The surface that this binder covers on the Enterobacterales tail assembly chaperone is built from short helices, strands and loops. It mixes aromatic and methionine side chains with a few charges and exposed backbone groups.

Target sequence: MNNYVWSALHVSFFPKAMLQDYESAGWNLSDAIDVVDSLFQTYRAMPPDGKMLGVVDGMPAWIDKPPVPNSVLLSDELARLASEYKNDRAQLNDAYVAAMVSDGPSEQTKQQAVRDQITQRKAQYTADIAAAKLQYPV

Starting minibinder, 63 residues: MSEVEKLVKKFKKIYKKYVKIAGESGFAEQLAKNVKEAEKEKDIKSLKLLVKHMKFLLKEVEQ

Nothing here is measured in a lab: structures and outcomes alike are computed predictions.

The binder starts out touching the target through helices 2 and 3 and the loop before helix 2. Each trial mutates the incumbent, the best design so far, and its mutations are kept only if they improve on it. Target residues are always labelled as such; all others are the binder's.

Trial 1 checks F27G and H53E in silico, and the pair looks like a wash. Glycine gives up the ring's packing against target S12, F13, F40 and R44, while E53 preserves the hydrogen bond to target Y22. New hydrogen bonds, from G26 to target A45 and N34 to target S12, may compensate.

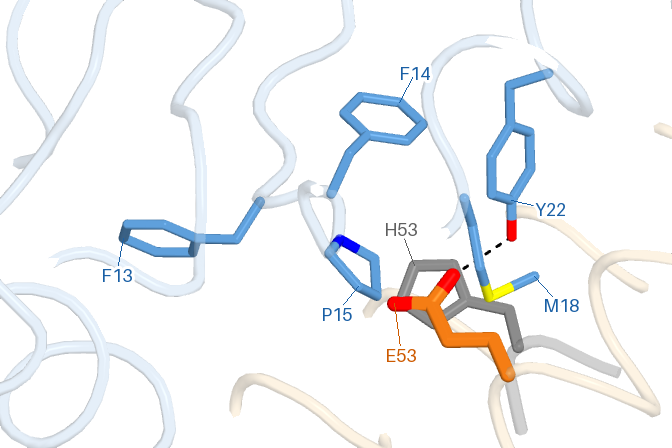
H53E beside target P15, M18 and Y22, with the old side chain gray, the new one orange and target residues blue. The close-ups each come from a single predicted structure, whose polar contacts are dashed; the description keeps to bonds found in a majority of the models.

With S46L, L49Y and F56I in trial 2, the binder is predicted to hold on about as tightly. Along helix 3, L46 trades a hydrogen bond to target W27 for broader packing, Y49 gains one to target S24, and I56 touches target M18 instead of target Y4. These exchanges may cancel out.

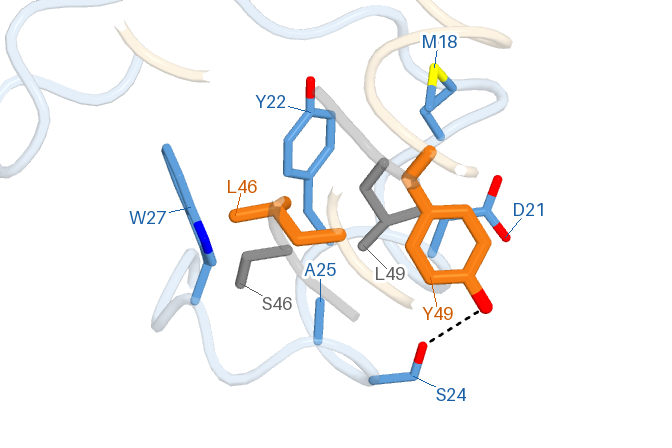
L49Y and S46L near target D21, S24, A25 and W27.

One would expect trial 3's S25M and E60M variant to bind more weakly than the incumbent. S25 loses its hydrogen bond to the backbone of target R44, and E60 loses both its bond to target Y4 and its salt bridge with target R44. Methionine's nonpolar contacts seem a poor substitute.

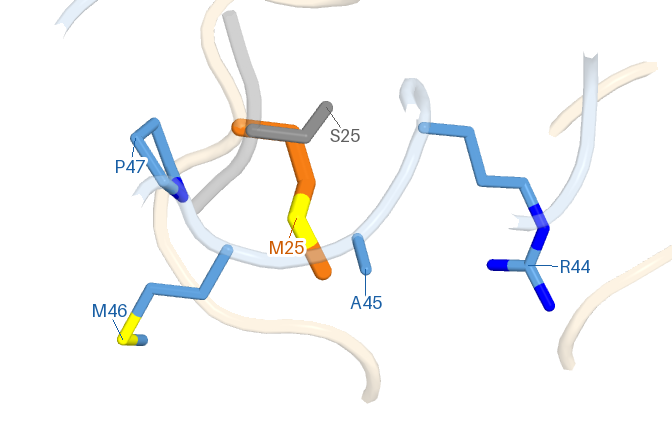
S25M near target R44, A45 and P47.

Trial 4, N34D with L49H, looks like a large downgrade in the modelling. In the incumbent, N34 rests on target W27 and L49 on target D21 and Y22. Greater polarity may disturb that packing, but the variant cannot be placed reliably enough to tell.

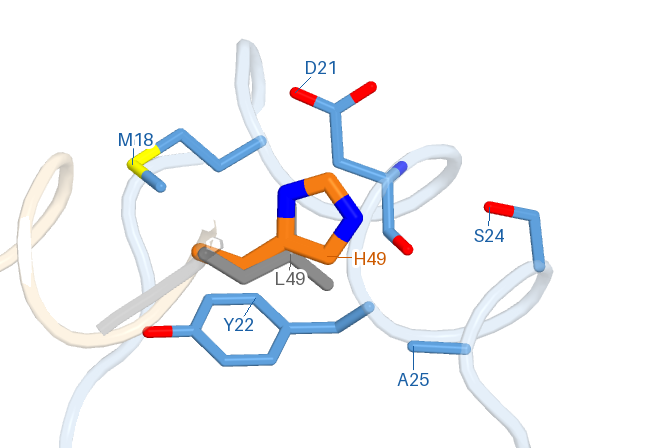
L49H near target D21 and Y22.

With F27L, L49K and E60R in trial 5, predicted binding is far weaker. No dependable pose emerges. One possible cause is the charge reversal at E60, formerly paired with target R44, though two hydrophobic contacts also change.

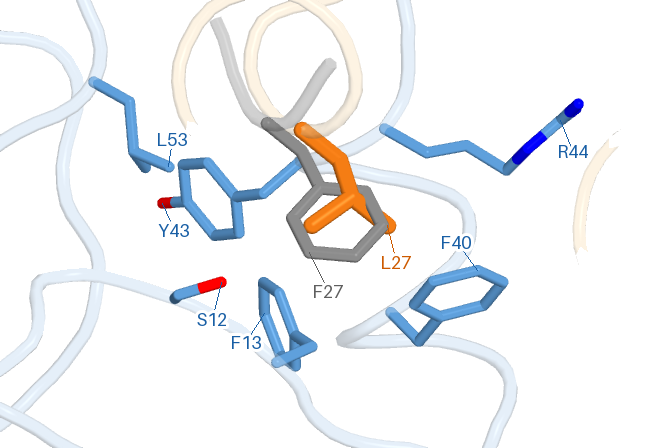
F27L among target S12, F13, F40 and R44.

Trial 6's K17E and Y18F variant is expected to bind more tightly, and becomes the incumbent. Position 17 makes no lasting target contact with either side chain. Its helix 1 neighbour, freed of a hydroxyl, goes from grazing target R44 to packing against it. G26 and F27 also gain backbone hydrogen bonds with target A45 and Y43, respectively. The binder may sit more snugly, but neither mutation can be credited alone.

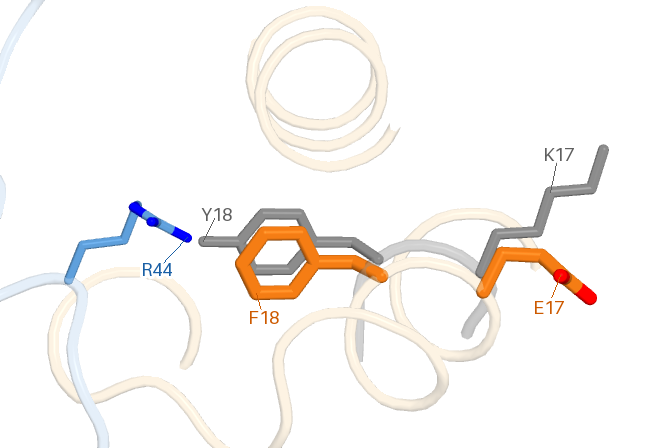
Y18F and K17E with target R44.

Trial 7 tests Q30H and K52Y, and the computed result is a large downgrade. Both positions keep their packing partners, target V11 and M18, but tyrosine cannot reproduce the salt bridge from K52 to target D21. That loss may matter, as may the loss of F27's backbone bond to target Y43.

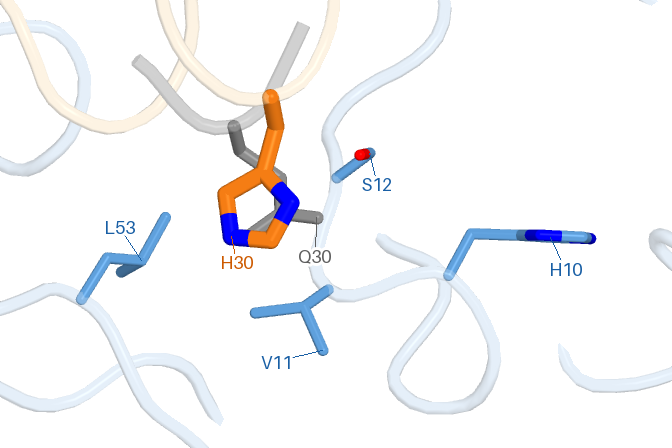
Q30H near target H10, V11 and S12.

With K52L and E60R in trial 8, the modelled binder holds far less tightly. L52 forfeits the salt bridge with target D21 and only brushes target M18, while R60 loses the hydrogen bond to target Y4. Removing two polar anchors from helix 3 plausibly explains the drop.

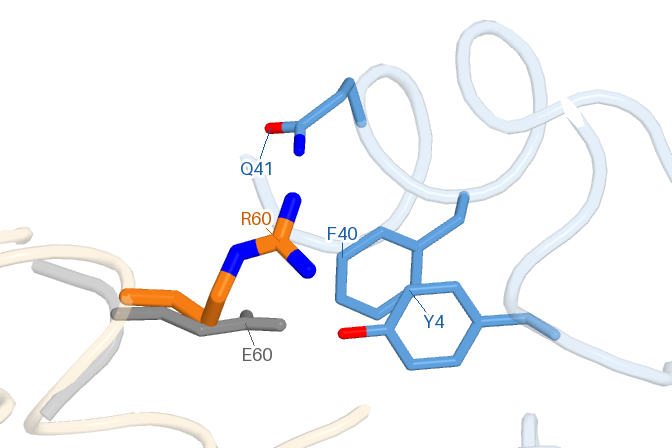
E60R near target Y4, F40 and Q41.

One would expect trial 9's F18N, S46L and H53F variant to bind far more weakly. N18 hydrogen-bonds to target R44 instead of packing against it, and the other two mutations remove hydrogen bonds to target W27 and Y22. Since S46L is tolerated in trial 2, suspicion leans toward positions 18 and 53.

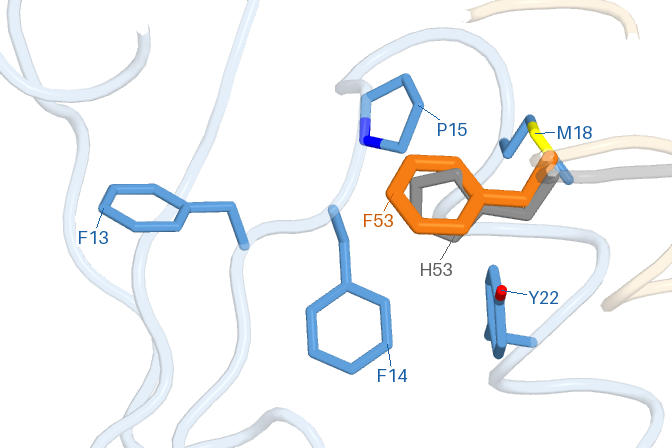
H53F near target P15, M18 and Y22.

Trial 10 combines F18L, F27Y and L49F, and in silico it looks like a steep downgrade. The incumbent's side chains pack against target R44, F40 and Y22, respectively, among others. The swaps seem conservative, and with no trustworthy pose the contacts cannot explain the result.

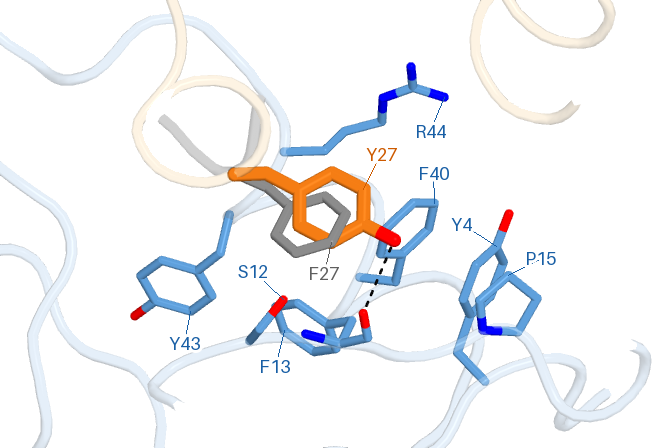
F27Y among target F13, F40, Y43 and R44.

With F18Y and F27R in trial 11, the binder is predicted to grip far less tightly. The restored tyrosine again only skims target R44, and R27 brings a positive charge close to that same arginine. Repulsion may be why S25 and G26 lose their hydrogen bonds to the nearby target backbone.

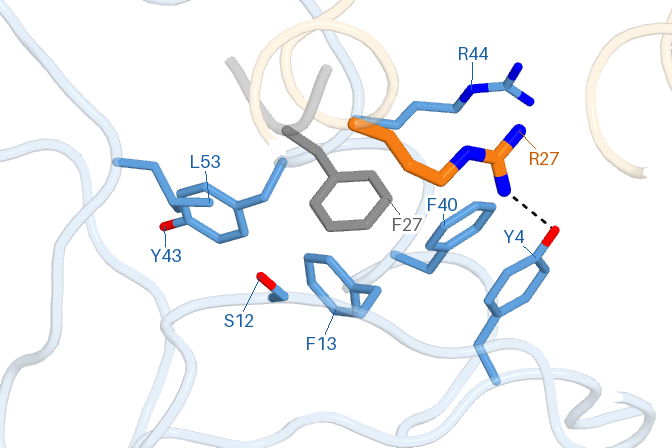
F27R near target Y4, F40 and R44.

Trial 12's E24D and G26A variant is expected to bind far more weakly. D24 keeps the backbone bond and packing with target M46. A26 gains contact with target L53 and W62, but the backbone bonds to target A45 and Y43 disappear, suggesting that even a methyl group crowds this close approach.

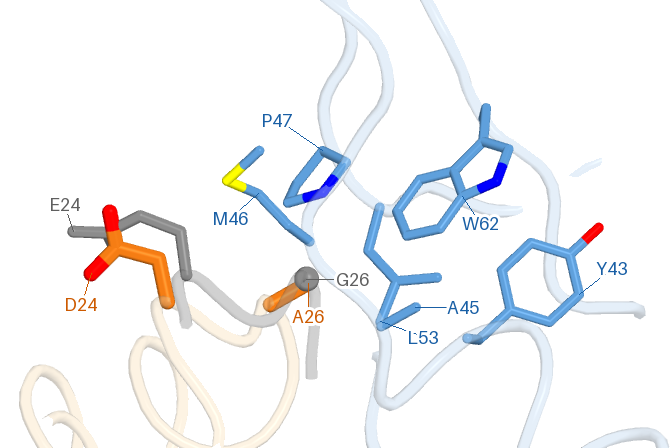
G26A and E24D near target A45, M46, L53 and W62.

Checked computationally, trial 13's S25L, F27P and E60L look like a downgrade. All three new side chains find packing partners, yet hydrogen bonds to target R44, Y43 and Y4 are lost. Proline has no backbone NH to donate, and leucine has no polar side chain. Again, packing seems not to repay the lost bonds.

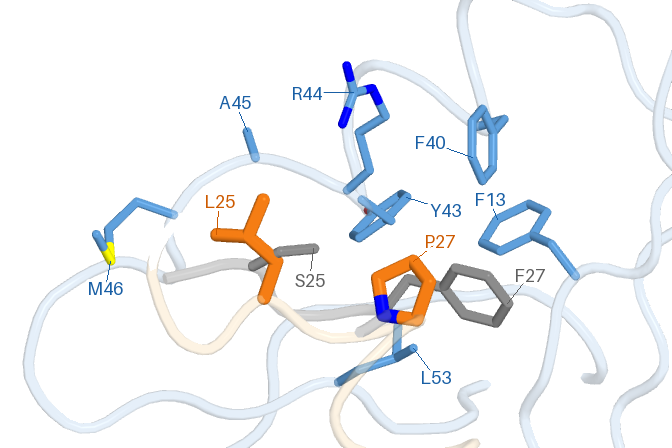
F27P and S25L near target F40, Y43, R44 and M46.

With F56W and E60Y in trial 14, computed binding is far weaker. W56 stays against target Y4 but leaves target P15. Y60 abandons the bond to target Y4 for one to target Q41 and leans on target R44. The larger rings may fit this end of helix 3 poorly.

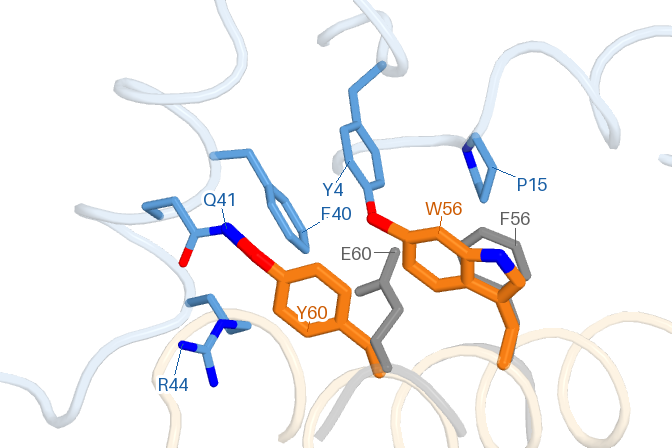
E60Y and F56W near target Y4, P15, Q41 and R44.

One would expect trial 15's A22Q and Q30F variant to bind more weakly. Q22 adds only a glancing contact with target R44, and position 30 shifts from target V11 to target S12. The cost may lie in hydrogen bonds lost elsewhere, to target A45, Y43 and W27.

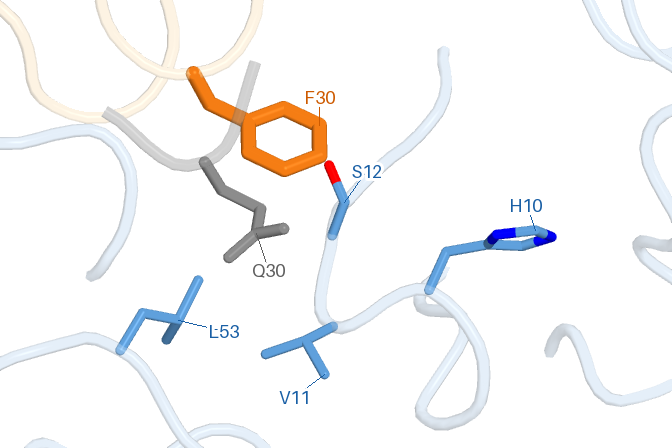
Q30F near target V11 and S12.

Trial 16 brings A22E, S46F and L50I, a predicted downgrade. E22 gains a salt bridge with target R44, but F46 cannot hydrogen-bond to target W27, and I50 loses an already faint contact. The backbone bonds to target A45 and Y43 vanish again, and together the losses apparently outweigh the new charge pair.

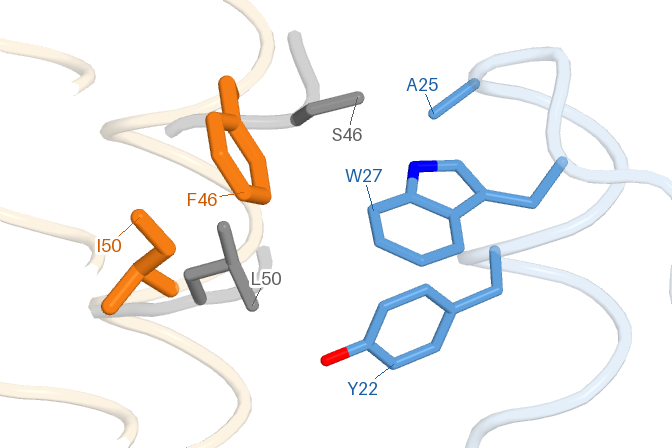
S46F and L50I near target Y22, A25 and W27.

With F27D, Q30R and A38K in trial 17, the binder is predicted to bind far more tightly, and becomes the incumbent. D27 packs less widely than phenylalanine but keeps contact with target F40 and the backbone bond to target Y43. Where glutamine merely rested on target V11, R30 also hydrogen-bonds to the backbone of target H10 and V11 and reaches target L53. Arginine's long chain and multiple donors suit such a job. K38 reaches target W27, which alanine did not, and G26 adds a backbone bond to target Y43. The gain belongs to the three mutations together.

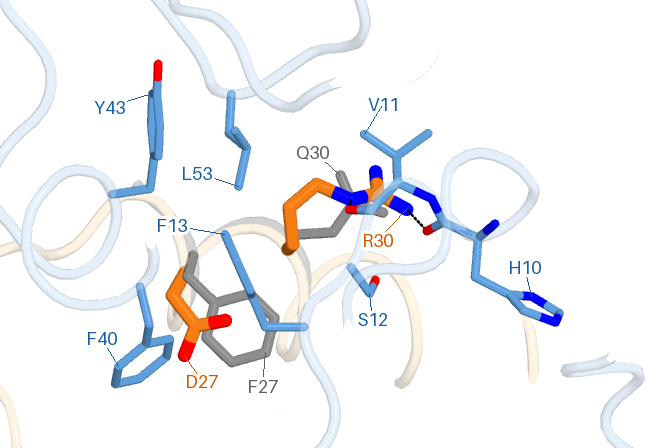
F27D and Q30R near target H10, V11, F40, Y43 and L53.

Trial 18's S25L and L49M variant is expected to bind far more weakly. Leucine removes the hydroxyl that S25 offers the backbone of target R44, and methionine replaces a leucine nestled against target M18, D21 and Y22. The pose is too uncertain to show what the new side chains do.

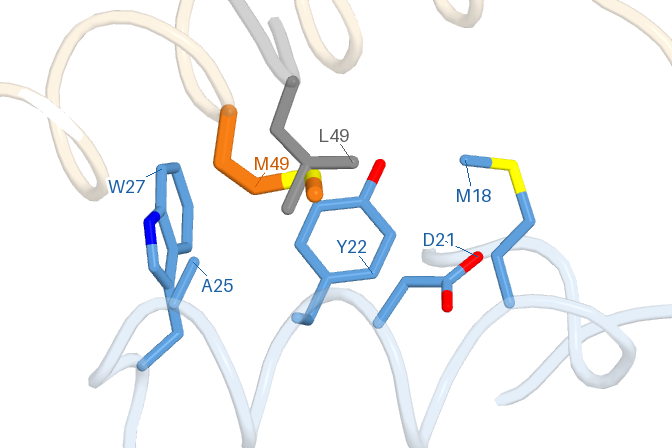
L49M near target M18, D21 and Y22.

The best design overall is that of trial 17. It carries K17E, Y18F, F27D, Q30R and A38K, and is predicted to be far better than the start.

Final sequence: MSEVEKLVKKFKKIYKEFVKIAGESGDAERLAKNVKEKEKEKDIKSLKLLVKHMKFLLKEVEQ

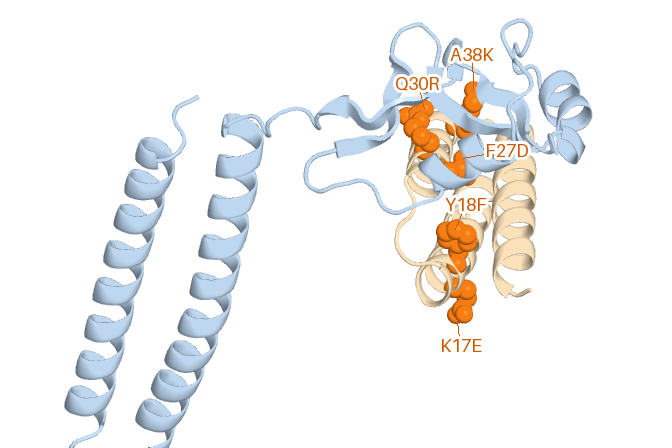
The whole final complex, with the target pale blue, the binder pale orange and side chains that differ from the start as orange spheres.

The predictions favor a binder whose residues 24 to 27 hydrogen-bond along the target backbone from Y43 to M46. That appears to call for a small polar serine at 25 and glycine at 26, with F18 resting on target R44. Position 27 need not be aromatic: aspartate and glycine are accommodated, whereas leucine, tyrosine, proline and arginine occur only in losing variants. Farther along helix 2, the favored design has long, basic side chains, with R30 at the backbone of target H10 and V11 and K38 joining N34 on target W27.

On helix 3, the predictions favor a positive K52 opposite target D21, a hydrogen-bonding residue at 53 for target Y22, a hydrophobic residue at 56 on target P15, and E60 bonded to target Y4. S46 at target W27 and L49 at target M18, D21 and Y22 are the safest choices, although leucine and tyrosine, respectively, are tolerated in one combination.

Because every trial changes several residues, these preferences are inferences. The patterns to avoid are bulk at 25 or 26, a positive charge at 27 beside target R44, and trading the polar bonds of 52 and 60 for nonpolar contact.